Nanobody mutations at the surface of the thioesterase YbgC

The nanobody covered a patch of the acyl-CoA thioester hydrolase YbgC where strands ran beside helices, exposing a mix of hydrophobic side chains, charged groups and backbone.

Target sequence: MFSWPIRVYYEDTDAGGVVYHGQYLAFLERARTEMLRERGFHQQRLLEEQLGFVVRKLTIDYHHPARLDDLLEVRSEITDIRRASLTFTQTLMHKNGTLLCRAEVLVACVNISLMKPVALPESIVAEFKQ

Starting nanobody: QVQLQESGGGLVQAGGSLRLSCAASGTGFSILMAGWYRQAPGKEREFVATILSELIPVYADSVKGRFTISRDNAKNTVYLQMNSLKPEDTAVYYCAVLVKFDGSDDPGTSYWGQGTQVTVSS

The two are predicted to dock like this:
Amino acid sequence: MFSWPIRVYYEDTDAGGVVYHGQYLAFLERARTEMLRERGFHQQRLLEEQLGFVVRKLTIDYHHPARLDDLLEVRSEITDIRRASLTFTQTLMHKNGTLLCRAEVLVACVNISLMKPVALPESIVAEFKQ
Amino acid sequence: QVQLQESGGGLVQAGGSLRLSCAASGTGFSILMAGWYRQAPGKEREFVATILSELIPVYADSVKGRFTISRDNAKNTVYLQMNSLKPEDTAVYYCAVLVKFDGSDDPGTSYWGQGTQVTVSS
Repeated sequence: MFSWPIRVYYEDTDAGGVVYHGQYLAFLERARTEMLRERGFHQQRLLEEQLGFVVRKLTIDYHHPARLDDLLEVRSEITDIRRASLTFTQTLMHKNGTLLCRAEVLVACVNISLMKPVALPESIVAEFKQ
Repeated sequence: QVQLQESGGGLVQAGGSLRLSCAASGTGFSILMAGWYRQAPGKEREFVATILSELIPVYADSVKGRFTISRDNAKNTVYLQMNSLKPEDTAVYYCAVLVKFDGSDDPGTSYWGQGTQVTVSS
């Protein structure tokens, strides 16, 4: 399971200091990016190979709000690997252990030059099947 | 089904600007990815720019710094702002999208526009 810290800044919040619902998606996306980067799969490198990842489906459940200056943790796990897609299960936790939201994110691998879904690189499959 | 309507092409002098638009019409789909491609006479079609579903733009090296891709999700429209145009940018420009139909488990279906001519004179 991968963990990524998030500090909530003014830019993330409304006038009442509550994080915008759309901003949770950005927190989760950063964590997915950093999870792949930690394993050597920089998104920029993959784009040079004409590969991209697109969110095909996202479901999110909001439990408790995050607020200005909170210290959060995104916990990320790849819970399904298919020929052309990855499923991430992500939880956003407050430092005190409170669950703020939970998401399932289906990400498809695409070839940007051909504009079509393609198989995941074998290197990615091998890295996350272990 | 999905239909794409491209517009904004034309004749322009070198150094000039054009803005291409691509409106996607139809119901029951979401756009997963959108992009612009071009084909000059006697050449293979080549990638120009794309926006991934997380709104991350990617550009071919030949257009970096001169072209900007953007998307208006409310209008299902993709734009290509082309600045500092060069004669070598002369081509037919195609819009393309990868879509997911509501209720489908298919990995995605691509649709292509019929193209719009861009001609850059010296």

All structures were computed, and every statement about binding rests on a prediction rather than a measurement. Numbering runs sequentially along each chain, not by an antibody scheme.

At the start, binder M33 in CDR1 lay against target V54, V110, I112 and M115. CDR2 met target L47, V54 and V55, while CDR3 reached target R56, M115 and P117. Each round mutated the baseline, the best nanobody so far.

Round 1 changed M to D at position 33, G to P at position 108 and S to H at position 110. Predicted affinity fell sharply. The variant could not be placed reliably, so its contacts were unknown. Putting a charge among the hydrophobic neighbors of binder M33 was a plausible cause, though the two CDR3 mutations could also have contributed.

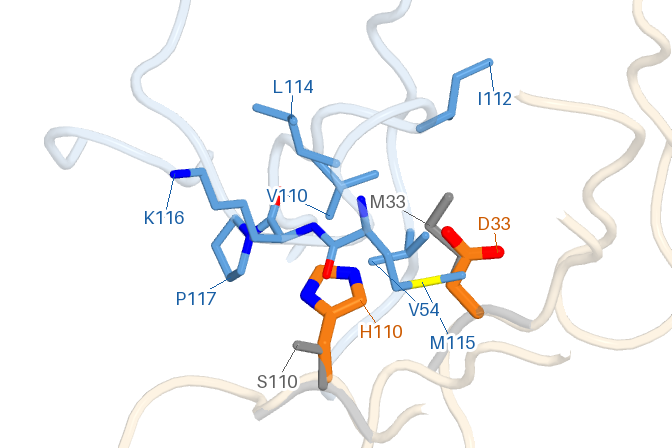
M33D and S110H near target V54, V110, I112 and M115, with the variant overlaid on the earlier pose, old side chains gray, new ones orange and target residues blue. Each close-up shows one of several predicted models, with close polar atoms joined by dashes; a bond that most other predictions lack is treated as absent in the text.

Round 2 brought L to Y at position 32 and P to F at position 107, and computed binding went down. The tyrosine touched target R56, as leucine had. The phenylalanine, in CDR3, kept target P117 and added R56 and A84, but binder S104 lost its backbone hydrogen bond to target R56. Neither mutation could be blamed alone.

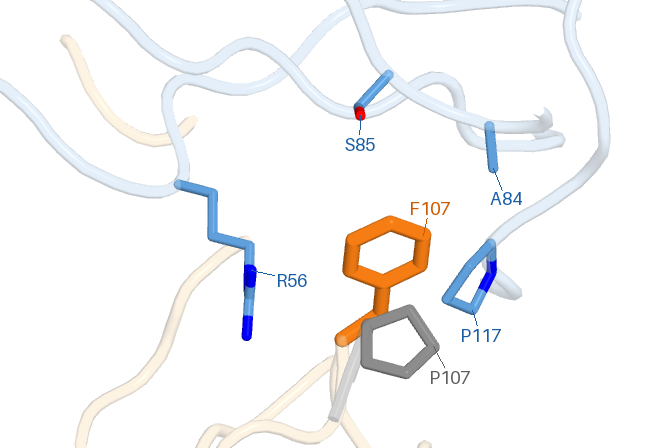
P107F with target R56, A84 and P117.

In round 3, G to P at position 35 and G to E at position 108 were predicted to diminish binding greatly. The proline pressed against target M115, and the glutamate formed a salt bridge with target R56. However, framework Y37 lost its packing against target S113 and M115, and binder T50 left target I112. Glycine allows backbone shapes that other residues resist, so either replacement may have strained the nanobody.

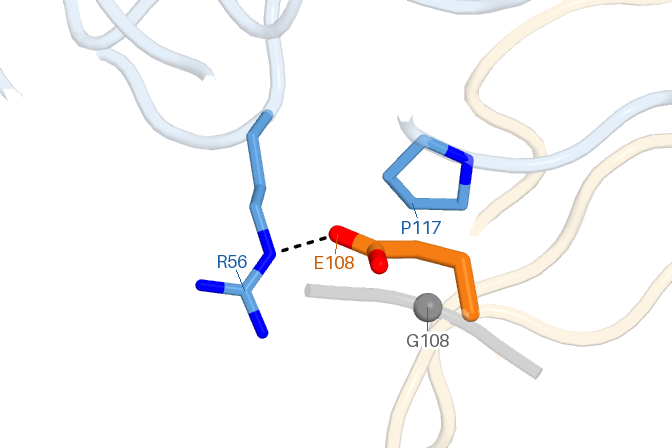
G108E with target R56 and P117.

Round 4, with A to G at position 34 and S to I at position 104, scored level with the baseline. Position 34 still only grazed target M115. The isoleucine lost serine's backbone hydrogen bond to target R56, while binder D105 gained a salt bridge to that arginine, possibly compensating.

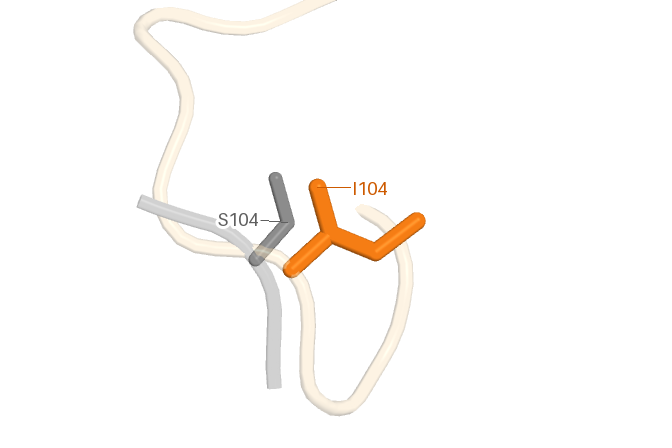
S104I, with no target residue near enough to draw.

Round 5 changed E to L at position 54, and predicted affinity held steady. This CDR2 glutamate had no lasting partner, whereas leucine reached helical L25 and E29 of the target. Binder L52 slipped off target V54, so the new packing may have been a trade.

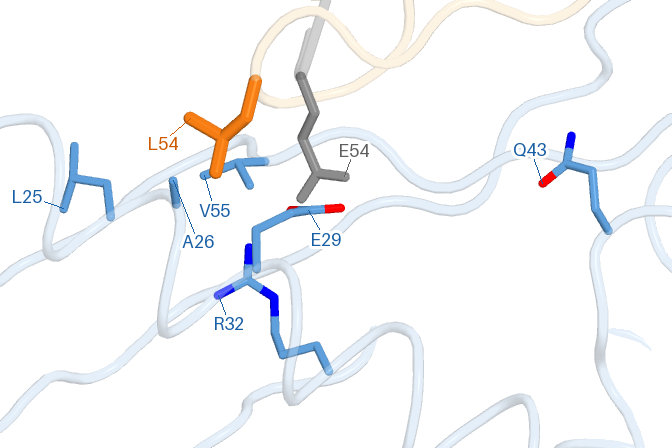
E54L with target L25, A26 and E29.

Round 6 combined E to I at position 54, K to E at position 100 and P to F at position 107. Computed binding hardly moved. The isoleucine only brushed target L25 and E29, and the phenylalanine touched target A84 and P117. In CDR3, glutamate replaced a like-charge pairing with target R56 by a salt bridge, which was sensible chemistry but brought no net gain in this combination.

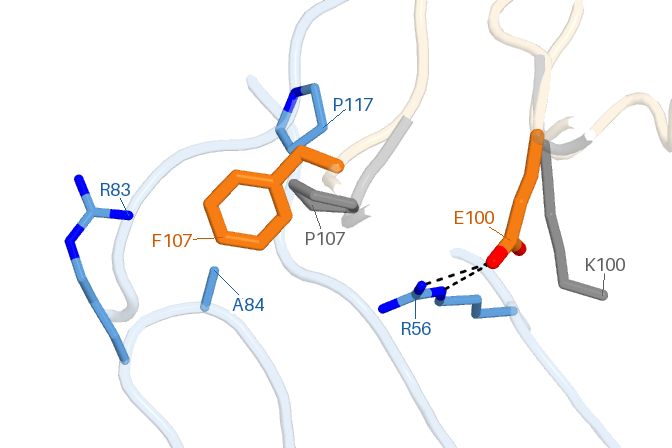
P107F and K100E with target R56, A84 and P117.

The round 7 variant, with A to L at position 34, E to K at position 54 and L to F at position 98, was predicted to bind worse. Position 34 stayed peripheral, and the lysine found no steady partner. The CDR3 phenylalanine kept target M115 and P117 and added V54, V110 and K116, while binder L52 shifted from target V54 to I112. Crowding was possible, but the contacts did not settle the cause.

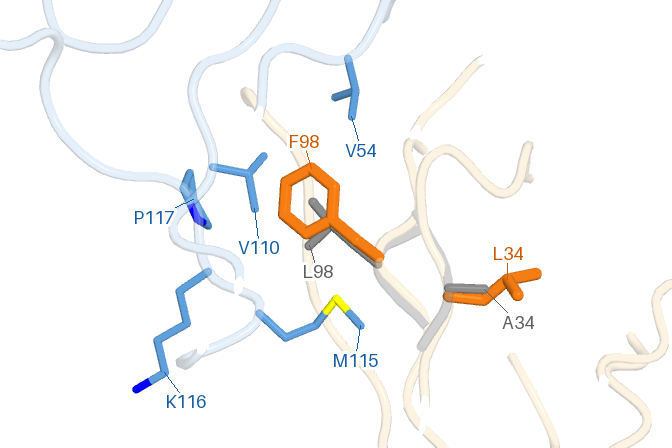
L98F and A34L with target V54, V110, M115 and P117.

Round 8 made V to L at position 58, leaving predicted affinity about the same. This CDR2 side chain exchanged target L47 for Q43, and binder L52 lost target V54. Neither original contact seemed essential.

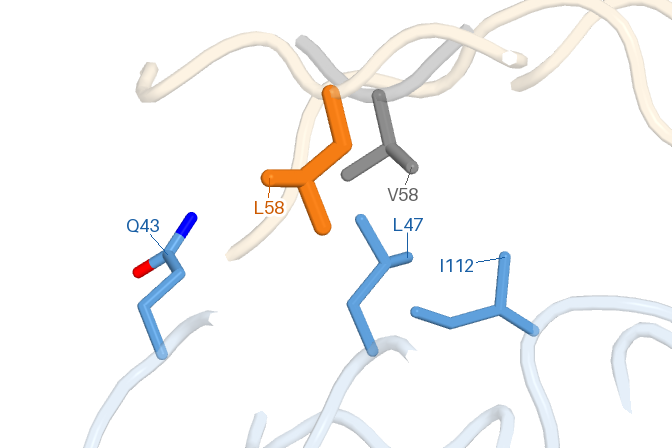
V58L with target Q43, L47 and I112.

In round 9, I to V at position 56 made no real difference to computed binding. Neither CDR2 side chain held a steady contact, so trimming a methyl group presumably had little to disturb.

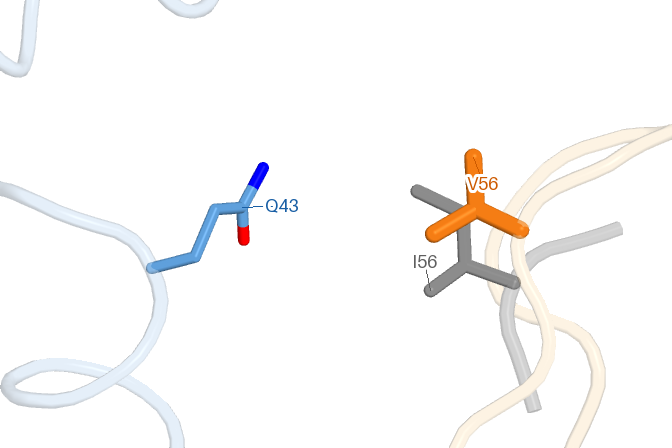
I56V with target Q43.

Round 10 changed S to Q at position 110 and scored alongside the baseline. Serine had rested against target M115, and the longer glutamine instead hydrogen-bonded to the backbone of target L114 and M115. Such bonds replace bonds to water, which may explain the even exchange.

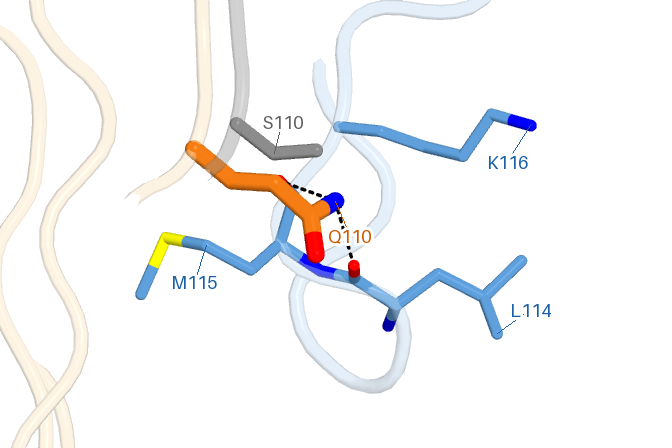
S110Q with target L114, M115 and K116.

With V to I at position 58 and S to G at position 104, round 11 left predicted binding essentially unchanged. Isoleucine kept the contact with target L47. Glycine preserved the hydrogen bond to target R56, which came from the binder's backbone and needed no side chain.

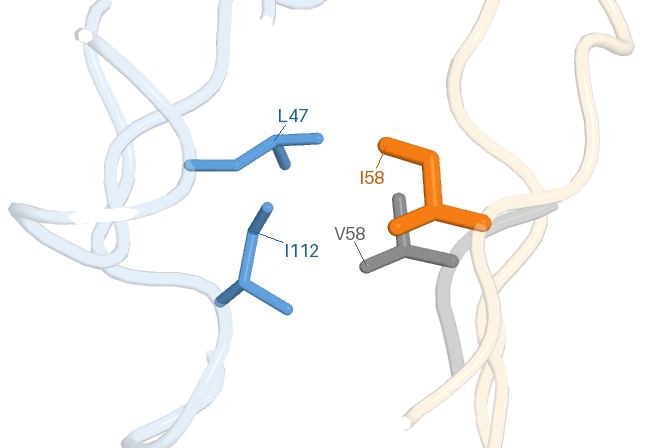
V58I with target L47 and I112.

Round 12 introduced L to F at position 32, and computed binding stayed level. The ring kept target R56 and also reached V54. Binder D106 gained a salt bridge to target R56, while binder T50 lost target I112. An aromatic residue fitted here, but the starting sequence remained the baseline.

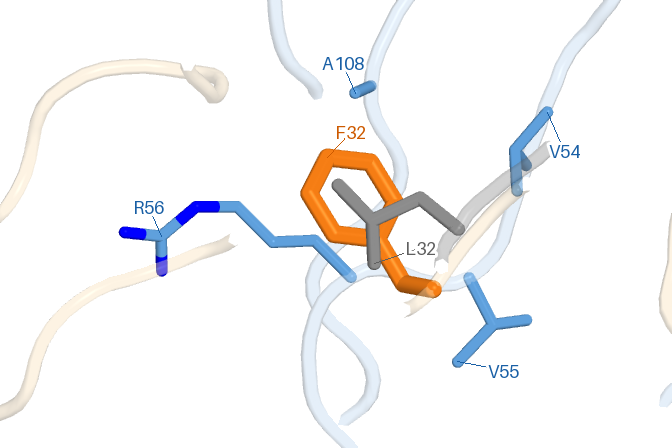
L32F with target V54 and R56.

Round 13 changed P to L at position 57, and predicted affinity rose. Neither residue made steady contact with the target, but binder S53 gained a hydrogen bond to target E29. Removing proline's backbone constraint probably let CDR2 settle against the helix. This variant became the baseline.

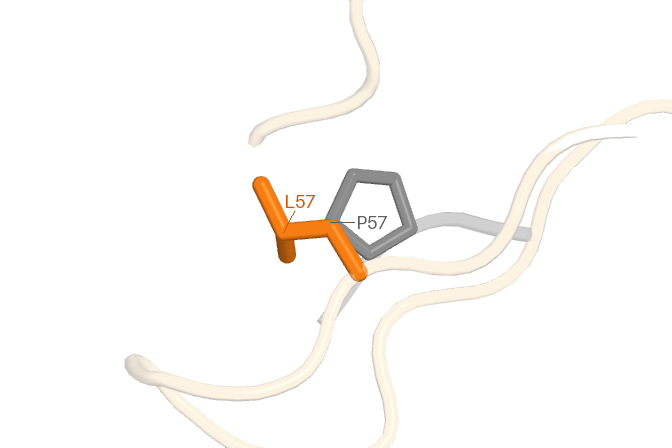
P57L, with no target residue close enough to show.

Round 14 added L to Y at position 32, E to L at position 54 and I to T at position 56, which together were predicted to boost binding. The tyrosine spanned target V54 and R56. The leucine, replacing a glutamate with no stable contact, nestled against target L25 and A26, and its backbone hydrogen-bonded to target E29, as did that of binder L55. Threonine offered a hydrogen bond to the same carboxylate, which isoleucine had merely rested against by this stage.

The leucine alone had been neutral in round 5, and the tyrosine had been part of the drop in round 2, so context apparently mattered. All three mutations were carried forward, with no way to divide the credit.

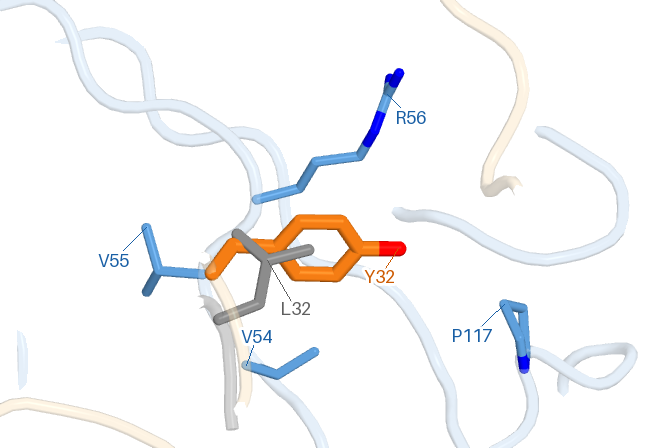
L32Y with target V54, R56 and P117.

Round 15 paired A to M at position 34 with K to E at position 100, and scored above the baseline. Like alanine, methionine only skimmed target M115. Lysine had by now little contact with target R56, whereas glutamate lay against it and formed a salt bridge. Binder L52 also gained a backbone-to-backbone hydrogen bond with target V55, although binder M33 lost target I112. The charge match was an appealing explanation, but it was never tested alone and had also been present in the neutral round 6. Both mutations entered the baseline.

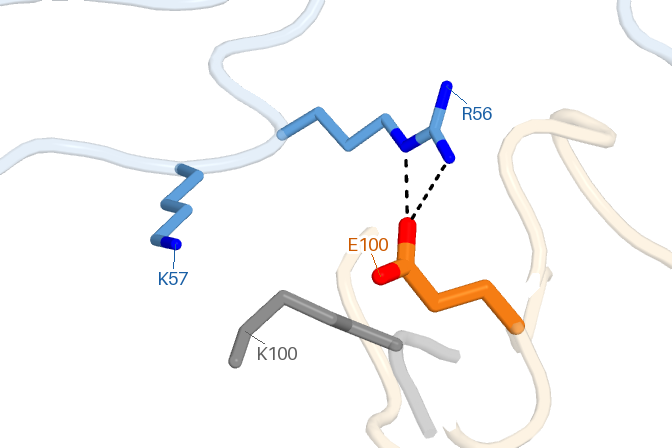
K100E with target R56 and K57.

Round 16 changed M to I at position 34, T to D at position 56 and S to Y at position 104. Computed binding went down steeply. Position 34 remained marginal. Aspartate kept the backbone hydrogen bond to target E29 but lost the side-chain one, and brought a negative charge near that carboxylate. Where serine had grazed target R56, tyrosine reached target R82 and L106. The binder's E100 salt bridge and L52 backbone bond both disappeared. Charge repulsion or a displaced CDR3 could have been responsible.

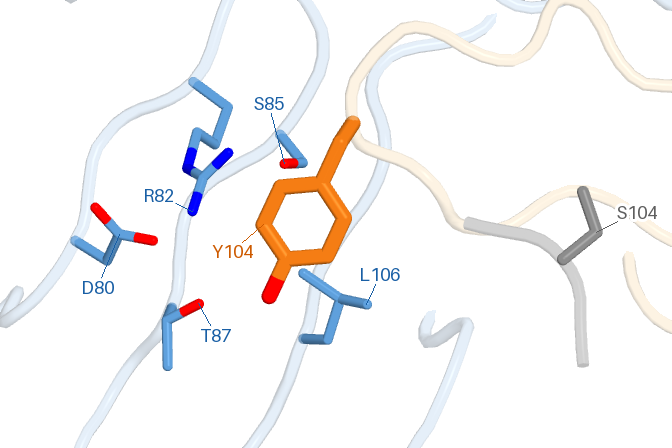
S104Y with target R82, T87 and L106, the old binder overlaid on the new pose.

The best design was therefore that of round 15, carrying Y32, M34, L54, T56, L57 and E100. It was predicted to bind far better than the start, with a confidently modelled interface.

Final nanobody: QVQLQESGGGLVQAGGSLRLSCAASGTGFSIYMMGWYRQAPGKEREFVATILSLLTLVYADSVKGRFTISRDNAKNTVYLQMNSLKPEDTAVYYCAVLVEFDGSDDPGTSYWGQGTQVTVSS

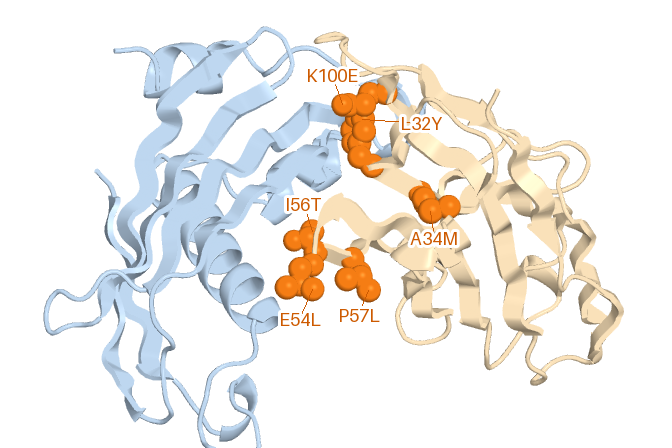
The final complex, with the target pale blue, the binder pale orange and side chains that differ from the start as orange spheres.

Overall, the predictions favored hydrophobic cover for target V54, V110, I112, M115 and P117, supplied by binder Y32, M33, Y37, F47, L52, L98 and P107. At the target helix, they favored a nonpolar residue at binder position 54 and hydrogen-bond donors for target E29, from binder S53, T56 and the CDR2 backbone. Leucine was preferred to proline at binder position 57, the only gain traced to a single mutation. Target R56 was best served by a design with an aromatic ring at position 32 and an acid at position 100.

The predictions disfavored variants with aspartate at binder position 33 or 56, phenylalanine at 98, tyrosine at 104, or replacements for the glycines at 35 and 108, though each came with other mutations. Extra contacts alone did not ensure better predicted binding, especially when existing ones were displaced.